# A minibinder against a Vibrio antibiotic biosynthesis monooxygenase

The target was an antibiotic biosynthesis monooxygenase from Vibrio, possibly a single domain of it. The binding site spanned helices and neighbouring strands, mixing hydrophobic and charged side chains.

Target sequence: MTTLYVTAGLVLSSERPRQEVLAAMRQLTQATLTEPGCVSFEFLAHHADPSRFTLWERWDSEAALDAHYHKAHTRAYLSQGWTRIESLHKHYSLTSPEA

Starting 90-residue minibinder: DLVEEIFEEVKAEFDEAIVENLFDDNGIDEEELLEMLKEFYERAKKVDEEDWDDVIWEVLDEFDSEDFGSYFIILFSFLFEFAKRLKKLQ

The predicted pose of the binder on its target:
Amino acid sequence: MTTLYVTAGLVLSSERPRQEVLAAMRQLTQATLTEPGCVSFEFLAHHADPSRFTLWERWDSEAALDAHYHKAHTRAYLSQGWTRIESLHKHYSLTSPEA
Amino acid sequence: DLVEEIFEEVKAEFDEAIVENLFDDNGIDEEELLEMLKEFYERAKKVDEEDWDDVIWEVLDEFDSEDFGSYFIILFSFLFEFAKRLKKLQ
């Protein structure tokens, strides 16, 4: 069983006030952290460009991540168009203690 | 054709690395994405624009038999941006 690490580069894609975008990000984060197989899920703002974000994720499996994209809270966030994905990378840890 | 023209425009808006990553051996081929866009277009013509996000989800769910995994979000973003451009032509 190998933890799936995901980093998504995001760019702001809404004309709604920034505080509404941040609230949507918080709501998605809170709901996502309750999902089976979600190890971590966090939006990170970029120091150099406030319109850019990195979403840092860890999942127990590809199946857990796939289930995440079928959750109502995920689809509600995506359907509003708050952010647009700019990059996506999958990783495995080089230093994590795995049996 | 209109779907193909918009497809090329949407590809130009994505980072080249995303486009290459989507279509490599571990992603989805370009022909399949084009088929998804054509299916979206045919269904979108039959409903109001305010419901096009539901159509996007329907198309994605029907094509997900290939187990997209972490690339599901890239495919959604493609369809979403395609829909935005199609709305401007209406």

Nothing was measured: all structures and outcomes came from computational prediction. Each mutant was made from and compared with the current lead, at first the starting design, and its edits were kept only if it became the new lead. All edits were to the binder.

## F72E and E81Y

F72E with E81Y decreased predicted affinity. In the binder's fifth helix, Phe72 had rested on target Tyr69. Glutamate traded that contact for a salt bridge to target Arg75, but lay near target Asp66, a like charge. Binder Tyr81 stayed against target Arg84 and hydrogen-bonded to Ser13, apparently without compensating.

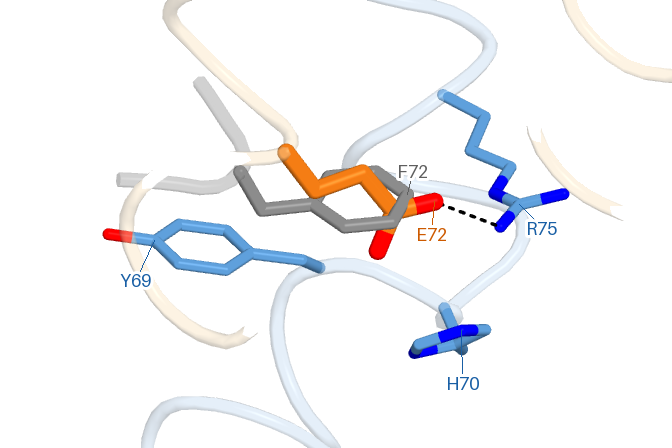
F72E near target Tyr69, His70 and Arg75, with the old side chain gray, the new one orange and target residues blue. Dashes in these pictures mark polar contacts in a single prediction; the discussion ignores those that don't recur across predictions.

## D61P and I74L

D61P with I74L was expected to hurt greatly. Proline removed the salt bridge from the binder's fourth helix to target Arg75 and may have strained that helix. In the fifth helix, Leu74 kept isoleucine's contact with target Leu88 but missed Ile85. Either edit could have been responsible.

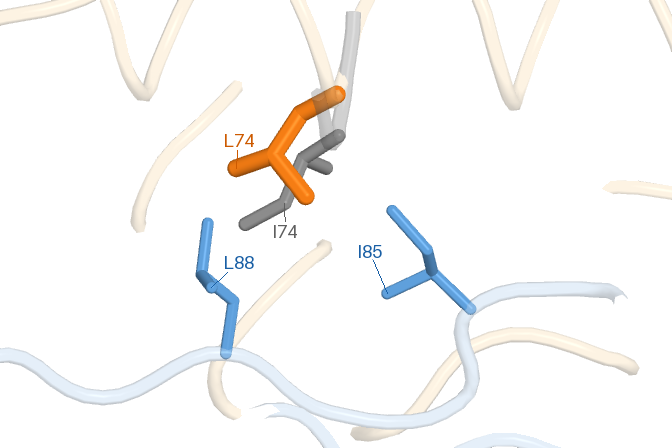
I74L beside target Ile85 and Leu88.

## S70A and E81G

S70A with E81G left predicted affinity about the same. Binder Ser70 had made a backbone hydrogen bond to target Glu62 and leaned on Lys90, whereas alanine only grazed the surface. Binder Gly81 gave up contact with target Arg84. These interactions seemed dispensable here.

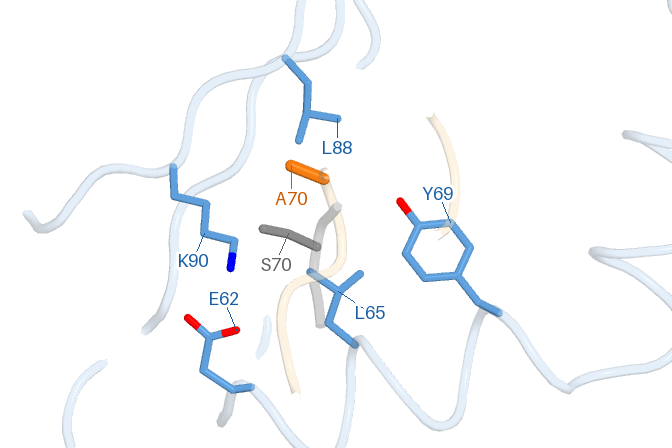
S70A among target Glu62, Leu65, Tyr69, Leu88 and Lys90.

## D15P and D67G

D15P with D67G increased predicted affinity, and this mutant became the current lead. Both edits lay in binder loops. Pro15 settled against target Glu86, which aspartate had hardly reached. Gly67 removed a negative charge near target Asp66, to which the backbone of binder Phe68 and Gly69 now hydrogen-bonded. Less repulsion and closer packing may both have contributed.

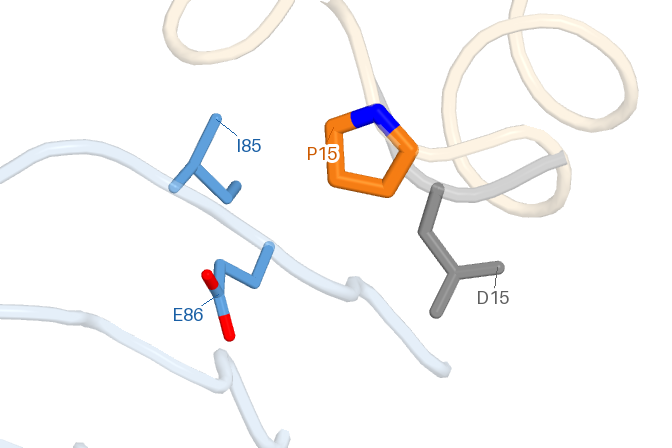
D15P beside target Ile85 and Glu86.

## P15H and F72E

P15H with F72E was expected to hurt. Binder His15 lost proline's contact with target Glu86, and nearby binder Ile18 came off the target strand. Binder Glu72 gained polar bonds to target His70 and Arg75 but again abandoned Tyr69, suggesting that these were a poor substitute for aromatic packing.

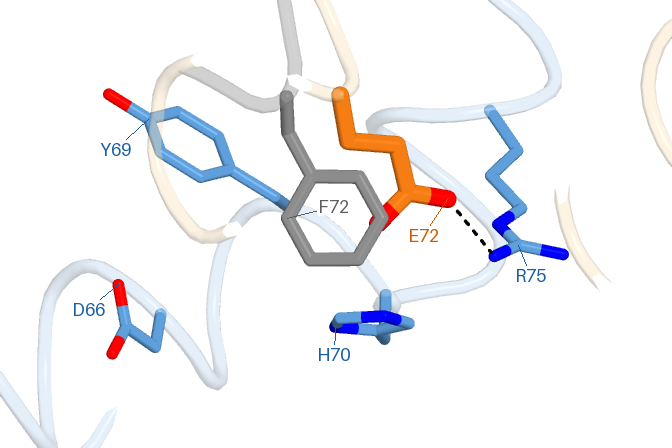
F72E with target Asp66, Tyr69, His70 and Arg75.

## F68R and F80K

F68R with F80K lowered predicted affinity. In the binder loop, Arg68 lost the backbone bond to target Asp66 and formed no salt bridge, despite the acids nearby. In the fifth helix, lysine failed to replace Phe80's packing on target Gly81, where the absence of a side chain may suit a flat ring.

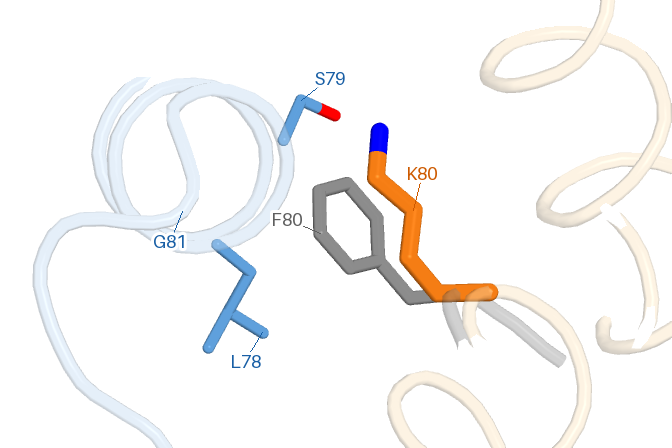
F80K near target Leu78, Ser79 and Gly81.

## I18L and S70A

I18L with S70A was expected to help, and the mutant became the current lead. In the binder's second helix, Leu18 covered target Ile85, Glu86 and Ser87, as isoleucine had. Binder Ala70 stayed on target Lys90 and restored the backbone bond to Glu62, absent from the previous lead. Leucine and alanine both favor helices, a possible explanation, though neither edit was tested alone.

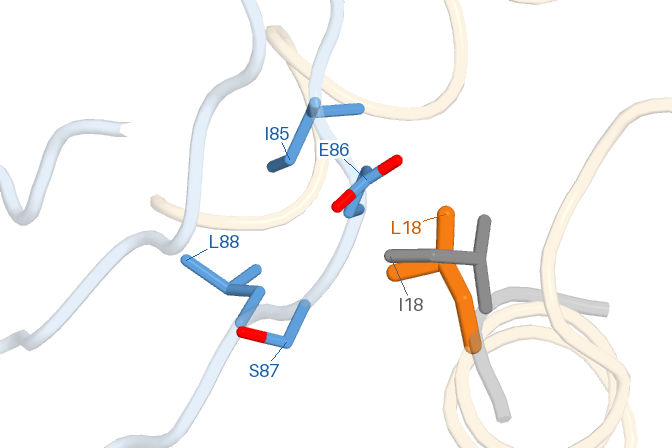
I18L against target Ile85, Glu86, Ser87 and Leu88.

## E13Q and N21L

E13Q with N21L made little difference to predicted affinity. Gln13, in the binder's first helix, only brushed target Arg84. Binder Asn21 had hydrogen-bonded to the backbone of target Leu88, and leucine packed against that residue instead, perhaps an even exchange.

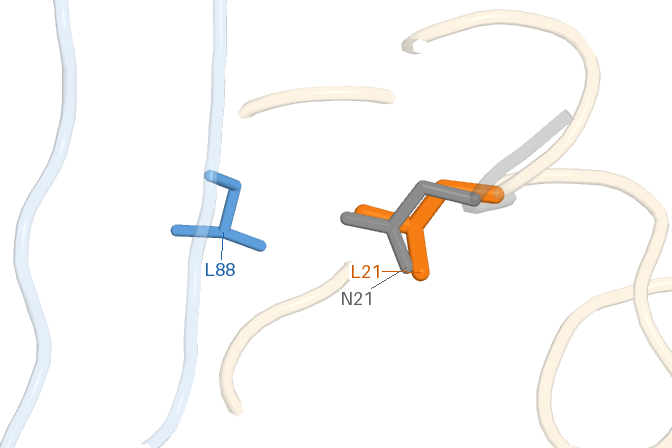
N21L beside target Leu88.

## L18A and F68V

L18A with F68V decreased predicted affinity sharply. Binder Ala18 was too short to cover target Ile85 through Ser87. Binder Val68 made no lasting contact, and the loop's backbone bonds to target Asp66 disappeared. Two separate parts of the interface had loosened together.

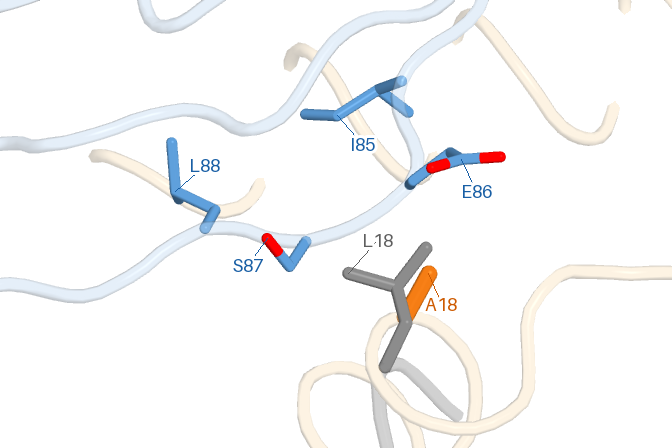
L18A opposite target Ile85, Glu86, Ser87 and Leu88.

## N21Q and I73M

N21Q with I73M was expected neither to help nor to hurt. Binder Gln21 preserved the hydrogen bond to the backbone of target Leu88. In the fifth helix, Met73 lay against target Tyr69, Leu78 and Ile85, just as isoleucine had. Both edits conserved the local chemistry.

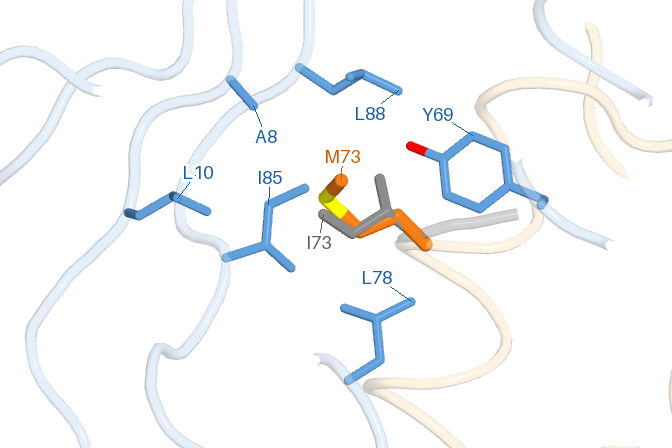
I73M among target Leu10, Tyr69, Leu78, Ile85 and Leu88.

## F14A and F76T

F14A with F76T reduced predicted affinity. Binder Phe14, in a loop, had packed against target Arg84, and Phe76, in the fifth helix, against target Leu78. The smaller replacements largely lost these contacts, probably burying less surface.

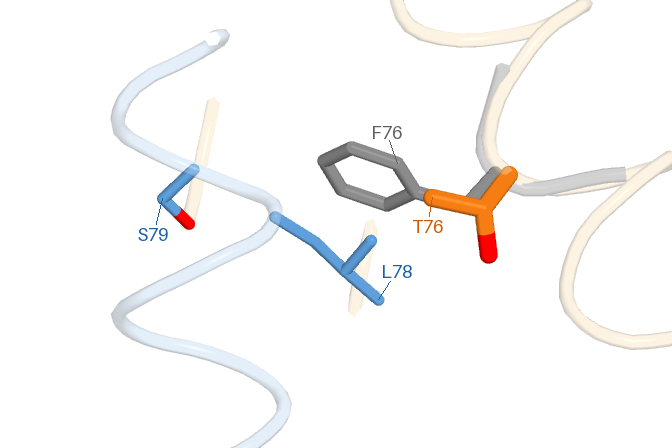
F76T near target Leu78 and Ser79.

## L18V and F76Y

L18V with F76Y was expected to hurt. Binder Val18 retained target Glu86 but fell short of Ile85 and Ser87. Binder Tyr76 still packed on target Leu78 and added a hydrogen bond to its backbone, which apparently did not offset the thinner strand coverage.

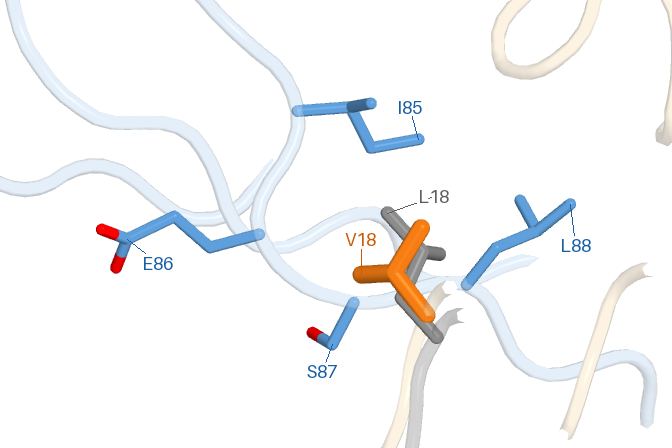
L18V facing target Ile85, Glu86, Ser87 and Leu88.

## I74N and E81A

I74N with E81A caused a large decrease in predicted affinity. Polar Asn74 made only glancing contact with target Leu88, which isoleucine had packed against, and binder Ala81 lost target Arg84. Since glycine at binder position 81 had been tolerated earlier, I74N was the likelier cause.

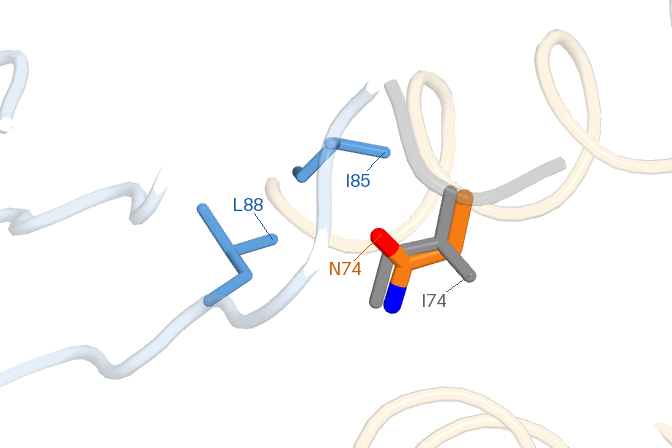
I74N near target Ile85 and Leu88.

## L18V and S77N

L18V with S77N left predicted affinity essentially unchanged. Binder Val18 again reached only target Glu86. In the fifth helix, however, Asn77 extended beyond serine to pack against target Arg84 and Ile85 and hydrogen-bond to the Ile85 backbone. This may have made up for the shorter valine.

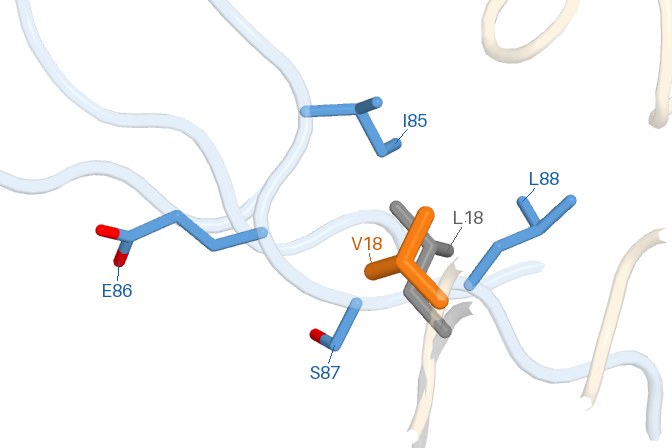
L18V alongside target Ile85, Glu86, Ser87 and Leu88.

## D61Q and F80G

D61Q with F80G was expected to hurt severely. Binder Gln61 exchanged the salt bridge to target Arg75 for hydrogen bonds to His70 and the Tyr69 backbone, while binder Gly80 lost target Gly81 and may have weakened its own helix. Binder Asp54 took over the pairing with target Arg75 and binder Trp57 changed contacts, suggesting that the fourth helix had shifted.

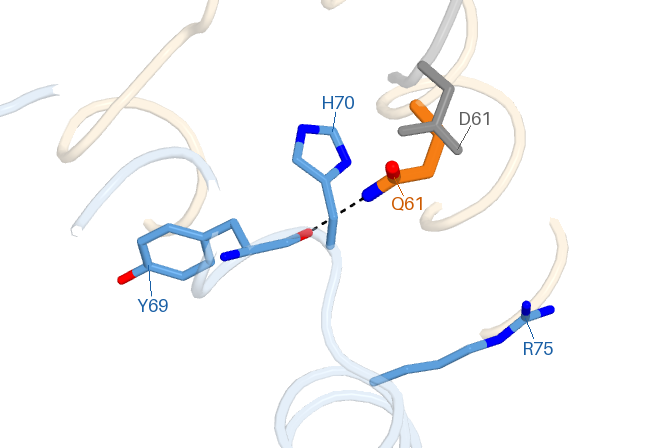
D61Q with target Tyr69, His70 and Arg75.

## N21D and G69R

N21D with G69R barely altered predicted affinity. Binder Asp21 lost the bond to the target Leu88 backbone, and with Arg69 the binder loop lost its bonds to target Asp66. Gains elsewhere, including a salt bridge from binder Glu81 to target Arg84, may have compensated, but the contacts did not clearly explain the tolerance.

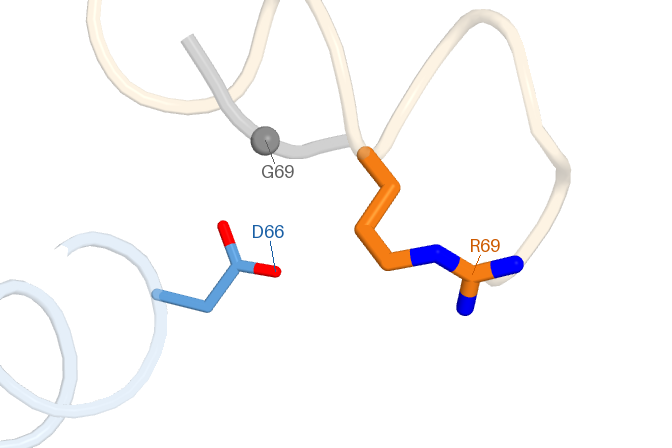
G69R near target Asp66, with the old binder laid onto the new pose.

## L18A and I74P

L18A with I74P decreased predicted affinity. Binder Ala18 again left the target strand mostly uncovered, and Pro74 lost target Leu88 and probably disturbed the fifth helix. Binder Asn21 and Ala70 now packed on target Leu88, which may have limited the damage.

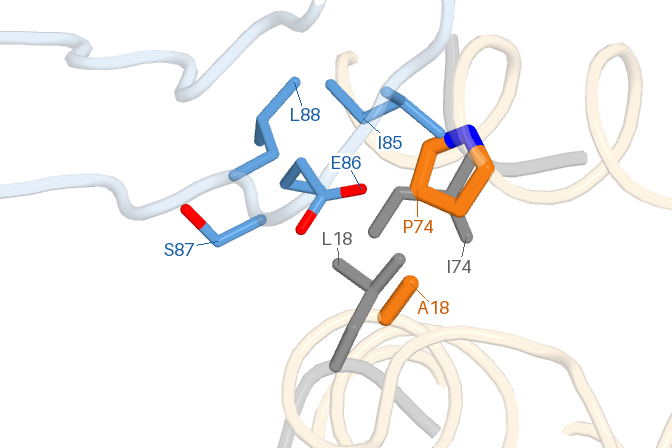
L18A and I74P near target Ile85, Glu86, Ser87 and Leu88.

## F68H and I73G

F68H with I73G was expected to hurt. Binder His68 lost the backbone bond to target Asp66. Binder Gly73 removed the side chain that had spanned target Tyr69, Leu78 and Ile85, probably leaving a gap in the hydrophobic centre of the interface.

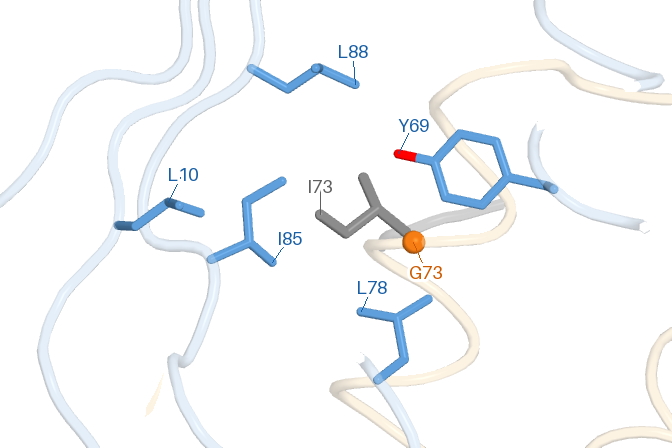
I73G among target Leu10, Tyr69, Leu78, Ile85 and Leu88.

## The final design

The best design carried D15P, D67G, I18L and S70A. Its predicted affinity was far higher than that of the starting design, and its interface was modelled with confidence.

Final sequence: DLVEEIFEEVKAEFPEALVENLFDDNGIDEEELLEMLKEFYERAKKVDEEDWDDVIWEVLDEFDSEGFGAYFIILFSFLFEFAKRLKKLQ

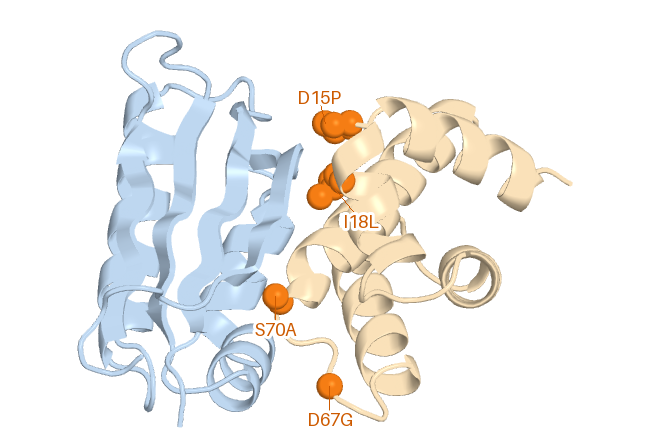
The final complex, with the target pale blue, the binder pale orange and side chains that differ from the start shown as orange spheres.

## What the target wanted from a binder

The predictions favored a hydrophobic face on the binder's fifth helix: phenylalanine at 72, 76 and 80, isoleucine or methionine at 73, and isoleucine at 74. These covered target Tyr69, Leu78, Gly81, Ile85 and Leu88. Along the target strand, they favored Phe14, Pro15 and Leu18 in the binder. Binder Asp61 paired with target Arg75, and both mutants lacking it fared much worse. Binder Trp57 and Tyr71 also packed against the target but were never varied.

Near target Asp66, the preferred binder loop had glycine rather than aspartate at 67 and kept Phe68, with alanine following at 70. Binder positions 13, 21, 69 and 81 seemed more forgiving. Because edits came in pairs, these individual preferences remained inferences.

The predictions argued against shrinking the large hydrophobic side chains, replacing them with charged or polar ones, or putting proline at binder positions 61 and 74. New hydrogen bonds and salt bridges seldom made up for lost packing.